Scientist: The target is a glutaredoxin domain-containing protein from the Terrabacteria group.
Target sequence: MQLGPVITMFGRTRYCPDVTRARTRLAEHGLTWIEHDVEADPSAAERMRALTGRSNVPTLLIGEAVLVEPSVAAIDATLDAAGLLHDQGTARIEPS
Starting binder sequence: MTAAERIIFTDATYVYFMYENDLMSDEEFLEPMALFEEIGANSPMLQELIKRFREYFERRRAQ

A model of the two together, with the target as the first chain:
């Protein structure tokens, strides 16, 4: 289990360039996340709309932050503010 | 293969499959390839994979 705030992504399995960018950036940071496919799971789509008022993917939940179709820069800034960027790539094996 | 490389590889292979099977148009194919080149810039394996996919695209269009 990743230490720190849980990351959730509302995305879709059908190719979407913005979802691919978001997944890739999280993986580059060595992070893991819970992903919901809003096309395959109607309750996930409803949950995303309840949170954001929109149907747009990707939508990321990082701690208390809700990011709708974020840029890579916005993802990085939010991860940094949430304390997820420190030692994530090499320190993810450090239990505490 | 890194987790980031695996994500890109999976999407690129899926887009190639869709195009090869006429489930994606010529116009829909090129933009994903450019994205994958950009986000996979530091992966020689992915650059070679994408190059091969683009070569197939060009051969198919030349027919």
């Amino acid at each position: 289990m990743q230490l720190g705030p849980v990351i959730t992504m509302f995305g879709r399995t059908r190719y979407c360039p913005d979802v691919t960018r978001a997944r890739t950036r999280l993986a580059e940071h060595g992070l893991t996340w819970i992903e919901h496919d809003v096309e395959a799971d109607p309750s996930a789509a409803e949950r995303m709309r309840a949170l954001t008022g929109r149907s747009n993917v990707p939508t990321l939940l990082i701690g208390e932050a809700v990011l709708v179709e974020p840029s890579v820069a916005a993802i990085d800034a939010t991860l940094d503010a949430a304390g997820l960027l420190h030692d994530q790539g090499t320190a993810r094996i450090e239990p505490s | 293969m890194t987790a980031a490389e695996r994500i890109i590889f999976t999407d690129a292979t899926y887009v190639y499959f869709m195009y090869e099977n006429d489930l994606m148009s010529d116009e829909e194919f090129l933009e994903p390839m450019a994205l994958f080149e950009e986000i996979g810039a530091n992966s020689p394996m992915l650059q070679e994979l994408i190059k091969r996919f683009r070569e197939y695209f060009e051969r198919r269009r030349a027919q």
Every structure and outcome we discuss is computed, not measured, so experiments could show different binding effects.

Scientist: The first variant is P32M. What does the proline do before the change?

Colleague: Pro32 is in the binder's second helix and packs against Tyr15 in a target loop. With methionine there, the modelled interface deteriorates sharply, and the model no longer settles on a way for the two proteins to fit together. Methionine is longer and more flexible than proline's compact ring, which may suit the spot beside Tyr15 less well. The starting design stays the working design.

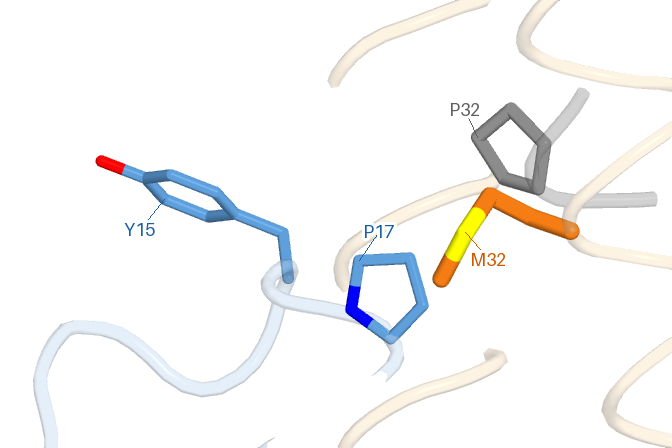
Close-up of P32M, with the old side chain in gray, the new one in orange and the target's Tyr15 and Pro17 in blue. Dashes in these pictures mark polar contacts in a single prediction; some don't hold up in repeat predictions, and the text doesn't count them.

Scientist: Now F36I, one turn further along the same helix. What is Phe36 touching?

Colleague: The same target residue, Tyr15. The variant comes out far behind in the prediction, again without a dependable placement on the target. Isoleucine is still greasy but has no aromatic ring, so the likely loss is ring-to-ring contact with the tyrosine. Phe36 stays.

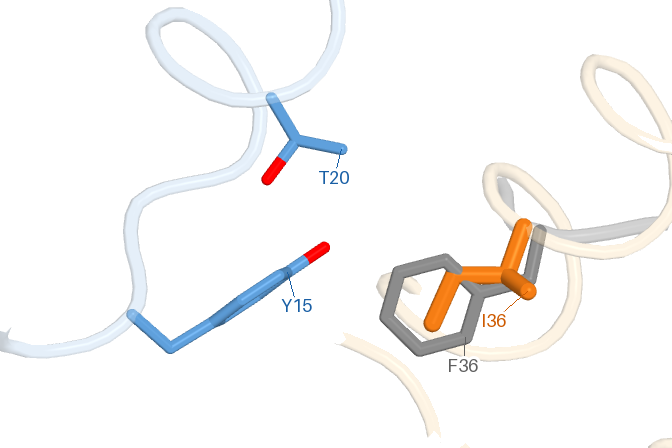
Close-up of F36I, with the target's Tyr15 and Thr20.

Scientist: I39L is a subtle one, since both side chains are greasy and have the same number of atoms. Where does Ile39 sit?

Colleague: It is in helix 2, against the target's Thr24. With leucine, computed binding goes up by a large margin, and I39L is carried into the working design. Leu39 still packs on Thr24, so the direct contact hardly explains the gain. The changes are around it: the binder's Glu31 now hydrogen-bonds to the target's Tyr15, and Leu35 reaches Thr20. A salt bridge between the binder's Glu38 and the target's Arg21 disappears. Perhaps leucine's different branching lets the helix settle slightly differently, but that is an inference.

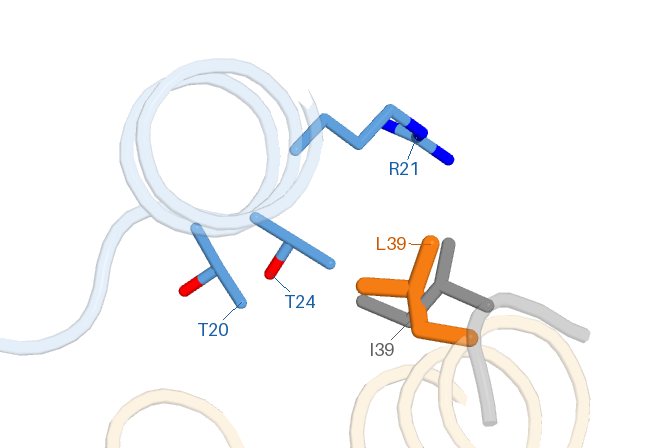
Close-up of I39L, with the target's Thr20, Arg21 and Thr24.

Scientist: Next is L35A. In the working design, Leu35 touches Tyr15, Pro17, Thr20 and Arg21 of the target. What happens when most of that side chain is removed?

Colleague: The replacement is predicted to impair binding severely. Ala35 only grazes Tyr15, Pro17 and Arg21. Leu39 picks up contacts with Thr20 and Arg21, but Ile7 loses Trp33 and Glu31 loses its hydrogen bond to Tyr15. Alanine is probably too small to fill the space leucine occupies. Leu35 is kept.

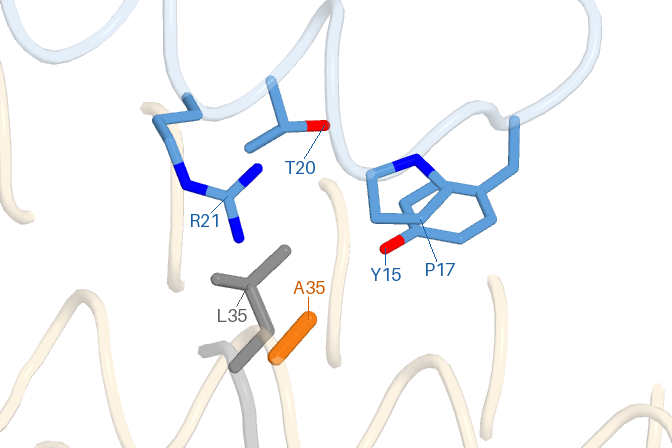
Close-up of L35A, with the target's Tyr15, Pro17, Thr20 and Arg21.

Scientist: And E31M? Glu31 holds that hydrogen bond to the target's Tyr15.

Colleague: Computed binding goes down steeply. Met31 makes no lasting contact with the target, and Leu35 loses its packing on Thr20 and Arg21. Methionine is neither charged nor a good hydrogen-bonding partner, so it plausibly cannot replace what glutamate offers Tyr15. The working design is unchanged.

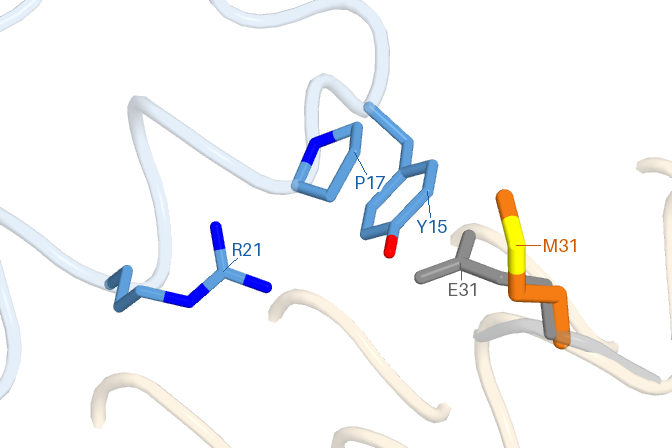
Close-up of E31M, with the target's Tyr15, Pro17 and Arg21.

Scientist: F53H is in the third helix. Does Phe53 meet the target at all?

Colleague: Not in any steady way, and neither does His53. Even so, the variant comes out behind in the prediction, though by less than the other setbacks so far. Glu31 gains a contact with the target's Pro17, which doesn't account for the decline. The interface contacts leave this result unexplained. One possibility is that the greasy phenylalanine helps hold the binder itself together. Phe53 remains.

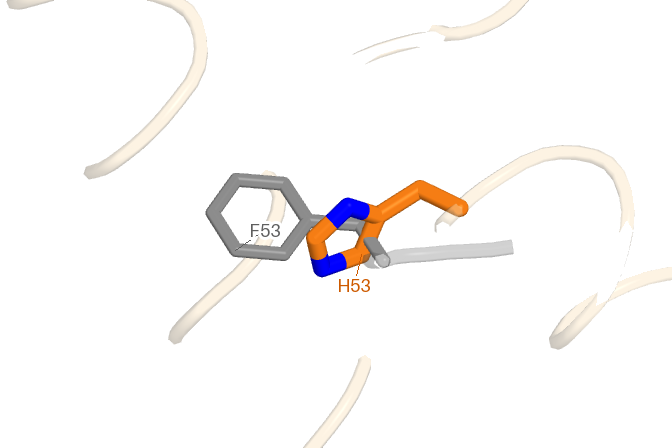
Close-up of F53H, where no target residue is close enough to be drawn.

Scientist: Back to position 36, this time with F36P. In the working design Phe36 packs on both Tyr15 and Thr20 of the target.

Colleague: The modelled interface deteriorates badly, and no trustworthy arrangement of the pair emerges. Like isoleucine, proline lacks an aromatic ring, so the same explanation covers both replacements: Tyr15 seems to favor an aromatic partner here. The phenylalanine is retained.

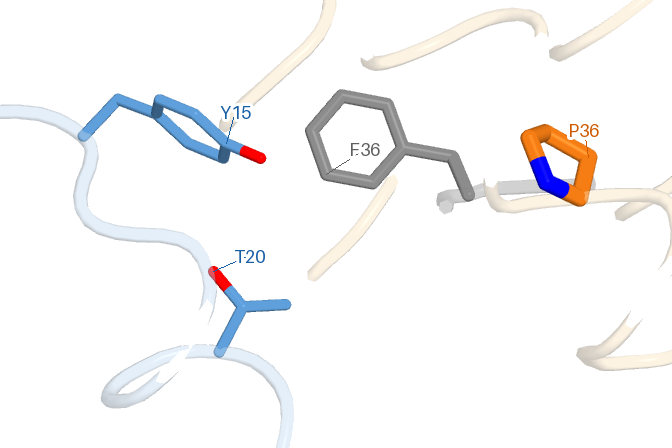
Close-up of F36P, with the variant laid onto the earlier design's pose and the target's Tyr15 and Thr20 shown.

Scientist: L35Y takes position 35 the other way, to something larger. Leu35 still spans Tyr15, Pro17, Thr20 and Arg21. Does extra bulk help?

Colleague: No, it is predicted to impair binding by a wide margin, and the model is unsure how the partners would meet. Alanine is smaller than leucine and tyrosine is larger, and both fare far worse. A reasonable inference is that this site wants a greasy side chain of middling size. Leu35 stays in place.

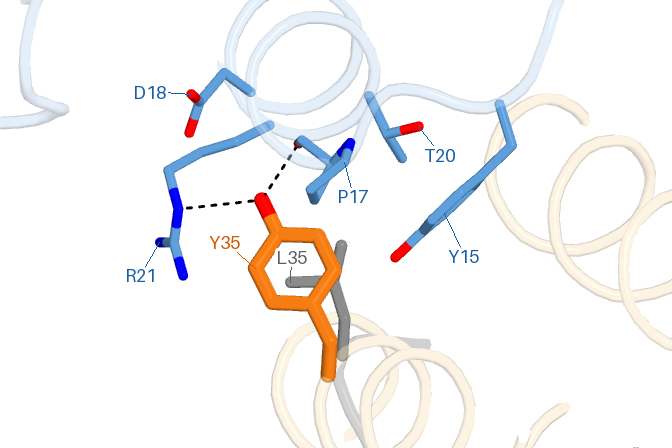
Close-up of L35Y, with the target's Tyr15, Pro17, Asp18, Thr20 and Arg21.

Scientist: V15S moves us to helix 1, where the binder's Val15 packs on the target's Tyr15. Can a small polar residue take over?

Colleague: The prediction puts this variant far behind the working design. Ser15 has only slight contact with Tyr15. The binder's Tyr14 also loses its packing on the target's Arg14, and Glu31 loses its hydrogen bond to Tyr15. Serine offers less greasy surface than valine, which probably weakens the contact with the tyrosine ring. The replacement is dropped.

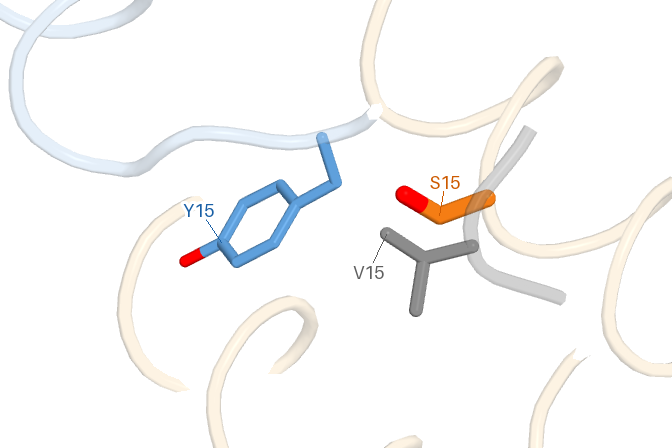
Close-up of V15S, with the target's Tyr15.

Scientist: D11S, also in helix 1, affects a busier residue. Asp11 hydrogen-bonds to and packs on the target's Thr20, and forms a salt bridge with Arg23.

Colleague: Computed binding falls a long way. Ser11 has little more than a brush with Thr20, and the salt bridge to Arg23 is gone. Tyr14 also loses its contact with the target's Arg14. Serine is polar but uncharged, so it cannot offer Arg23 an opposite charge. Asp11 is kept.

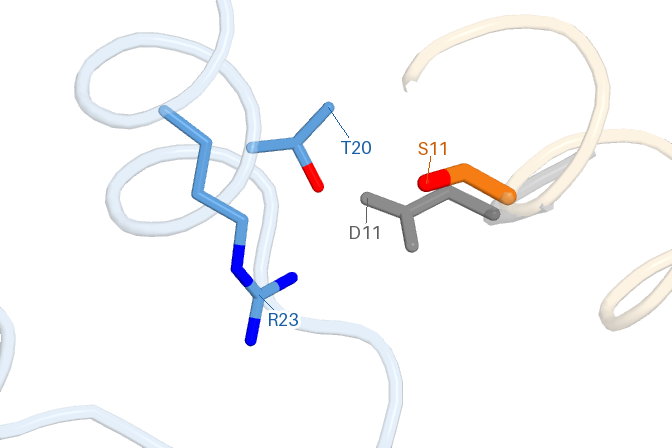
Close-up of D11S, with the target's Thr20 and Arg23.

Scientist: Then V15N, which puts a larger polar residue where Val15 meets the target's Tyr15.

Colleague: The modelled interface again deteriorates heavily, this time with no reliable placement of the binder. Serine and asparagine differ in size but are both polar, so polarity against the tyrosine ring is the likelier shared problem. Val15 holds its place in the working design.

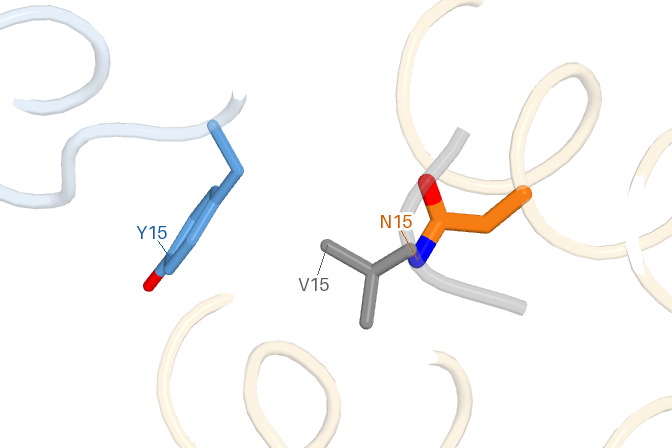
Close-up of V15N, with the target's Tyr15.

Scientist: P32L returns to the proline that packs on the target's Tyr15. Leucine is greasy too, so is that enough?

Colleague: Apparently not: the variant comes out far behind in the prediction, and its position on the target is left uncertain. Methionine and leucine are both greasy and more flexible than proline, so greasiness alone doesn't seem to meet the need. Proline's compact, rigid shape may be what matters. It stays.

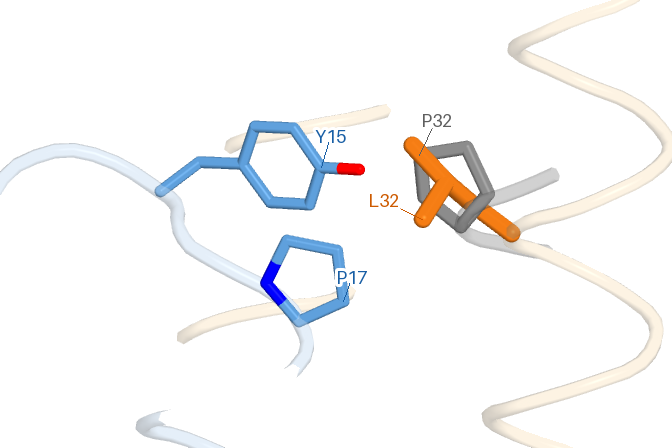
Close-up of P32L, with the target's Tyr15 and Pro17.

Scientist: What about D11K? It reverses the charge on the residue that pairs with the target's Arg23 and contacts Thr20.

Colleague: It is predicted to impair binding greatly, with no convincing fit between the two proteins. Lysine and arginine are both positively charged, so repulsion probably replaces attraction. Together with the serine result, this suggests that the negative charge at position 11 matters. Asp11 remains.

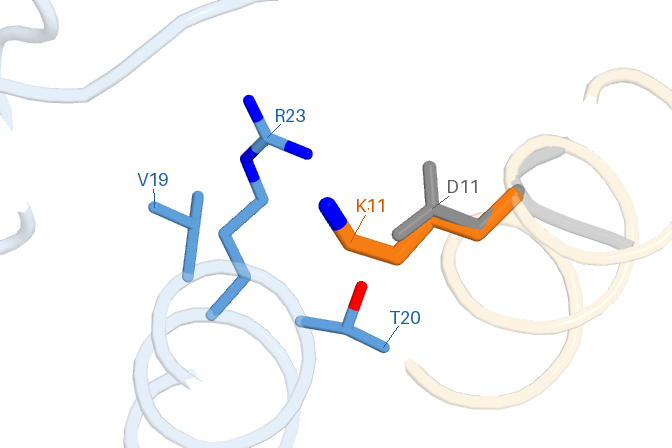
Close-up of D11K, with the variant laid onto the earlier design's pose and the target's Val19, Thr20 and Arg23 shown.

Scientist: M18E is further along helix 1. Does Met18 have a partner on the target?

Colleague: No steady one, and Glu18 doesn't gain one. Still, the modelled interface improves, by a clear step rather than a huge one, and M18E joins the working design. The only contact change is a loss, as Tyr14 no longer packs on the target's Arg14. The contacts therefore don't explain the gain. Glutamate may simply be more at ease than methionine if the position is exposed to water, but that is tentative.

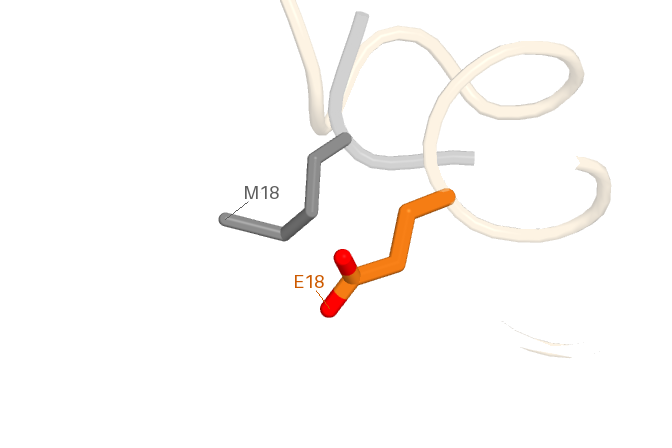
Close-up of M18E, where no target residue is close enough to be drawn.

Scientist: I7V trims one carbon from a helix 1 residue that packs on the target's Arg23 and Trp33. Does the smaller side chain cost anything?

Colleague: It costs the contact with Trp33, while Val7 keeps its packing on Arg23. Yet the variant comes out ahead in the prediction by a plain margin, so I7V is carried forward as well. Fewer contacts with a better outcome is not something the contact pattern explains. Perhaps the slimmer side chain fits with less crowding.

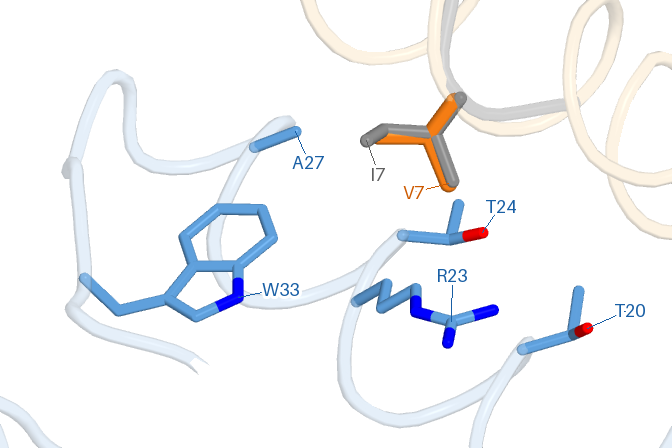
Close-up of I7V, with the target's Thr20, Arg23, Thr24, Ala27 and Trp33.

Scientist: L39S tests the leucine brought in earlier, which packs on the target's Thr24. What does serine do there?

Colleague: Computed binding drops markedly, and the replacement is rejected. Ser39 has no stable contact with the target. Ile8 also loses Thr24, and Glu31 loses both its hydrogen bond to Tyr15 and its packing on it. Serine is small and polar, so it probably cannot supply the greasy contact that leucine does.

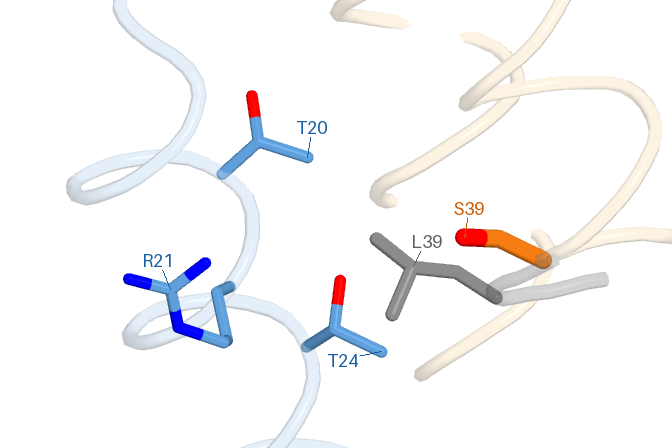
Close-up of L39S, with the target's Thr20, Arg21 and Thr24.

Scientist: Where does that leave the overall best?

Colleague: It is the starting design plus I39L, M18E and I7V, and its predicted binding is far better than the start's.
Final binder sequence: MTAAERVIFTDATYVYFEYENDLMSDEEFLEPMALFEELGANSPMLQELIKRFREYFERRRAQ

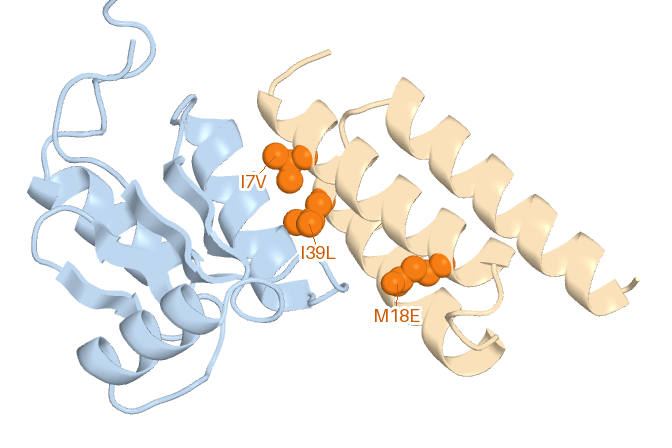
The whole final complex, with the target in pale blue, the binder in pale orange and the side chains that differ from the start as orange spheres.

Scientist: So what does this target want from a binder?

Colleague: The predictions favor two helices gripping the target's Tyr15 and the stretch from Pro17 to Thr24. Around Tyr15, they favor valine at 15, proline at 32 and phenylalanine at 36, with glutamate at 31 for the hydrogen bond. Position 35 calls for leucine, as both a smaller and a larger side chain do far worse. Position 11 calls for aspartate, facing Thr20 and Arg23.

Scientist: And the positions where a replacement helps?

Colleague: Leucine is favored over isoleucine at 39, and valine over isoleucine at 7. Glutamate is favored over methionine at 18, though that residue has no steady target contact and the reason is unclear.

Scientist: What should a designer avoid?

Colleague: Polar residues at 15 or 39, loss of the aromatic ring at 36, flexible greasy chains in place of Pro32, and loss or reversal of the charge at 11. Phe53 also deserves caution: it doesn't touch the target, yet histidine there is predicted to weaken binding. Contact counting alone would miss that, just as it would miss the gains at 7 and 18.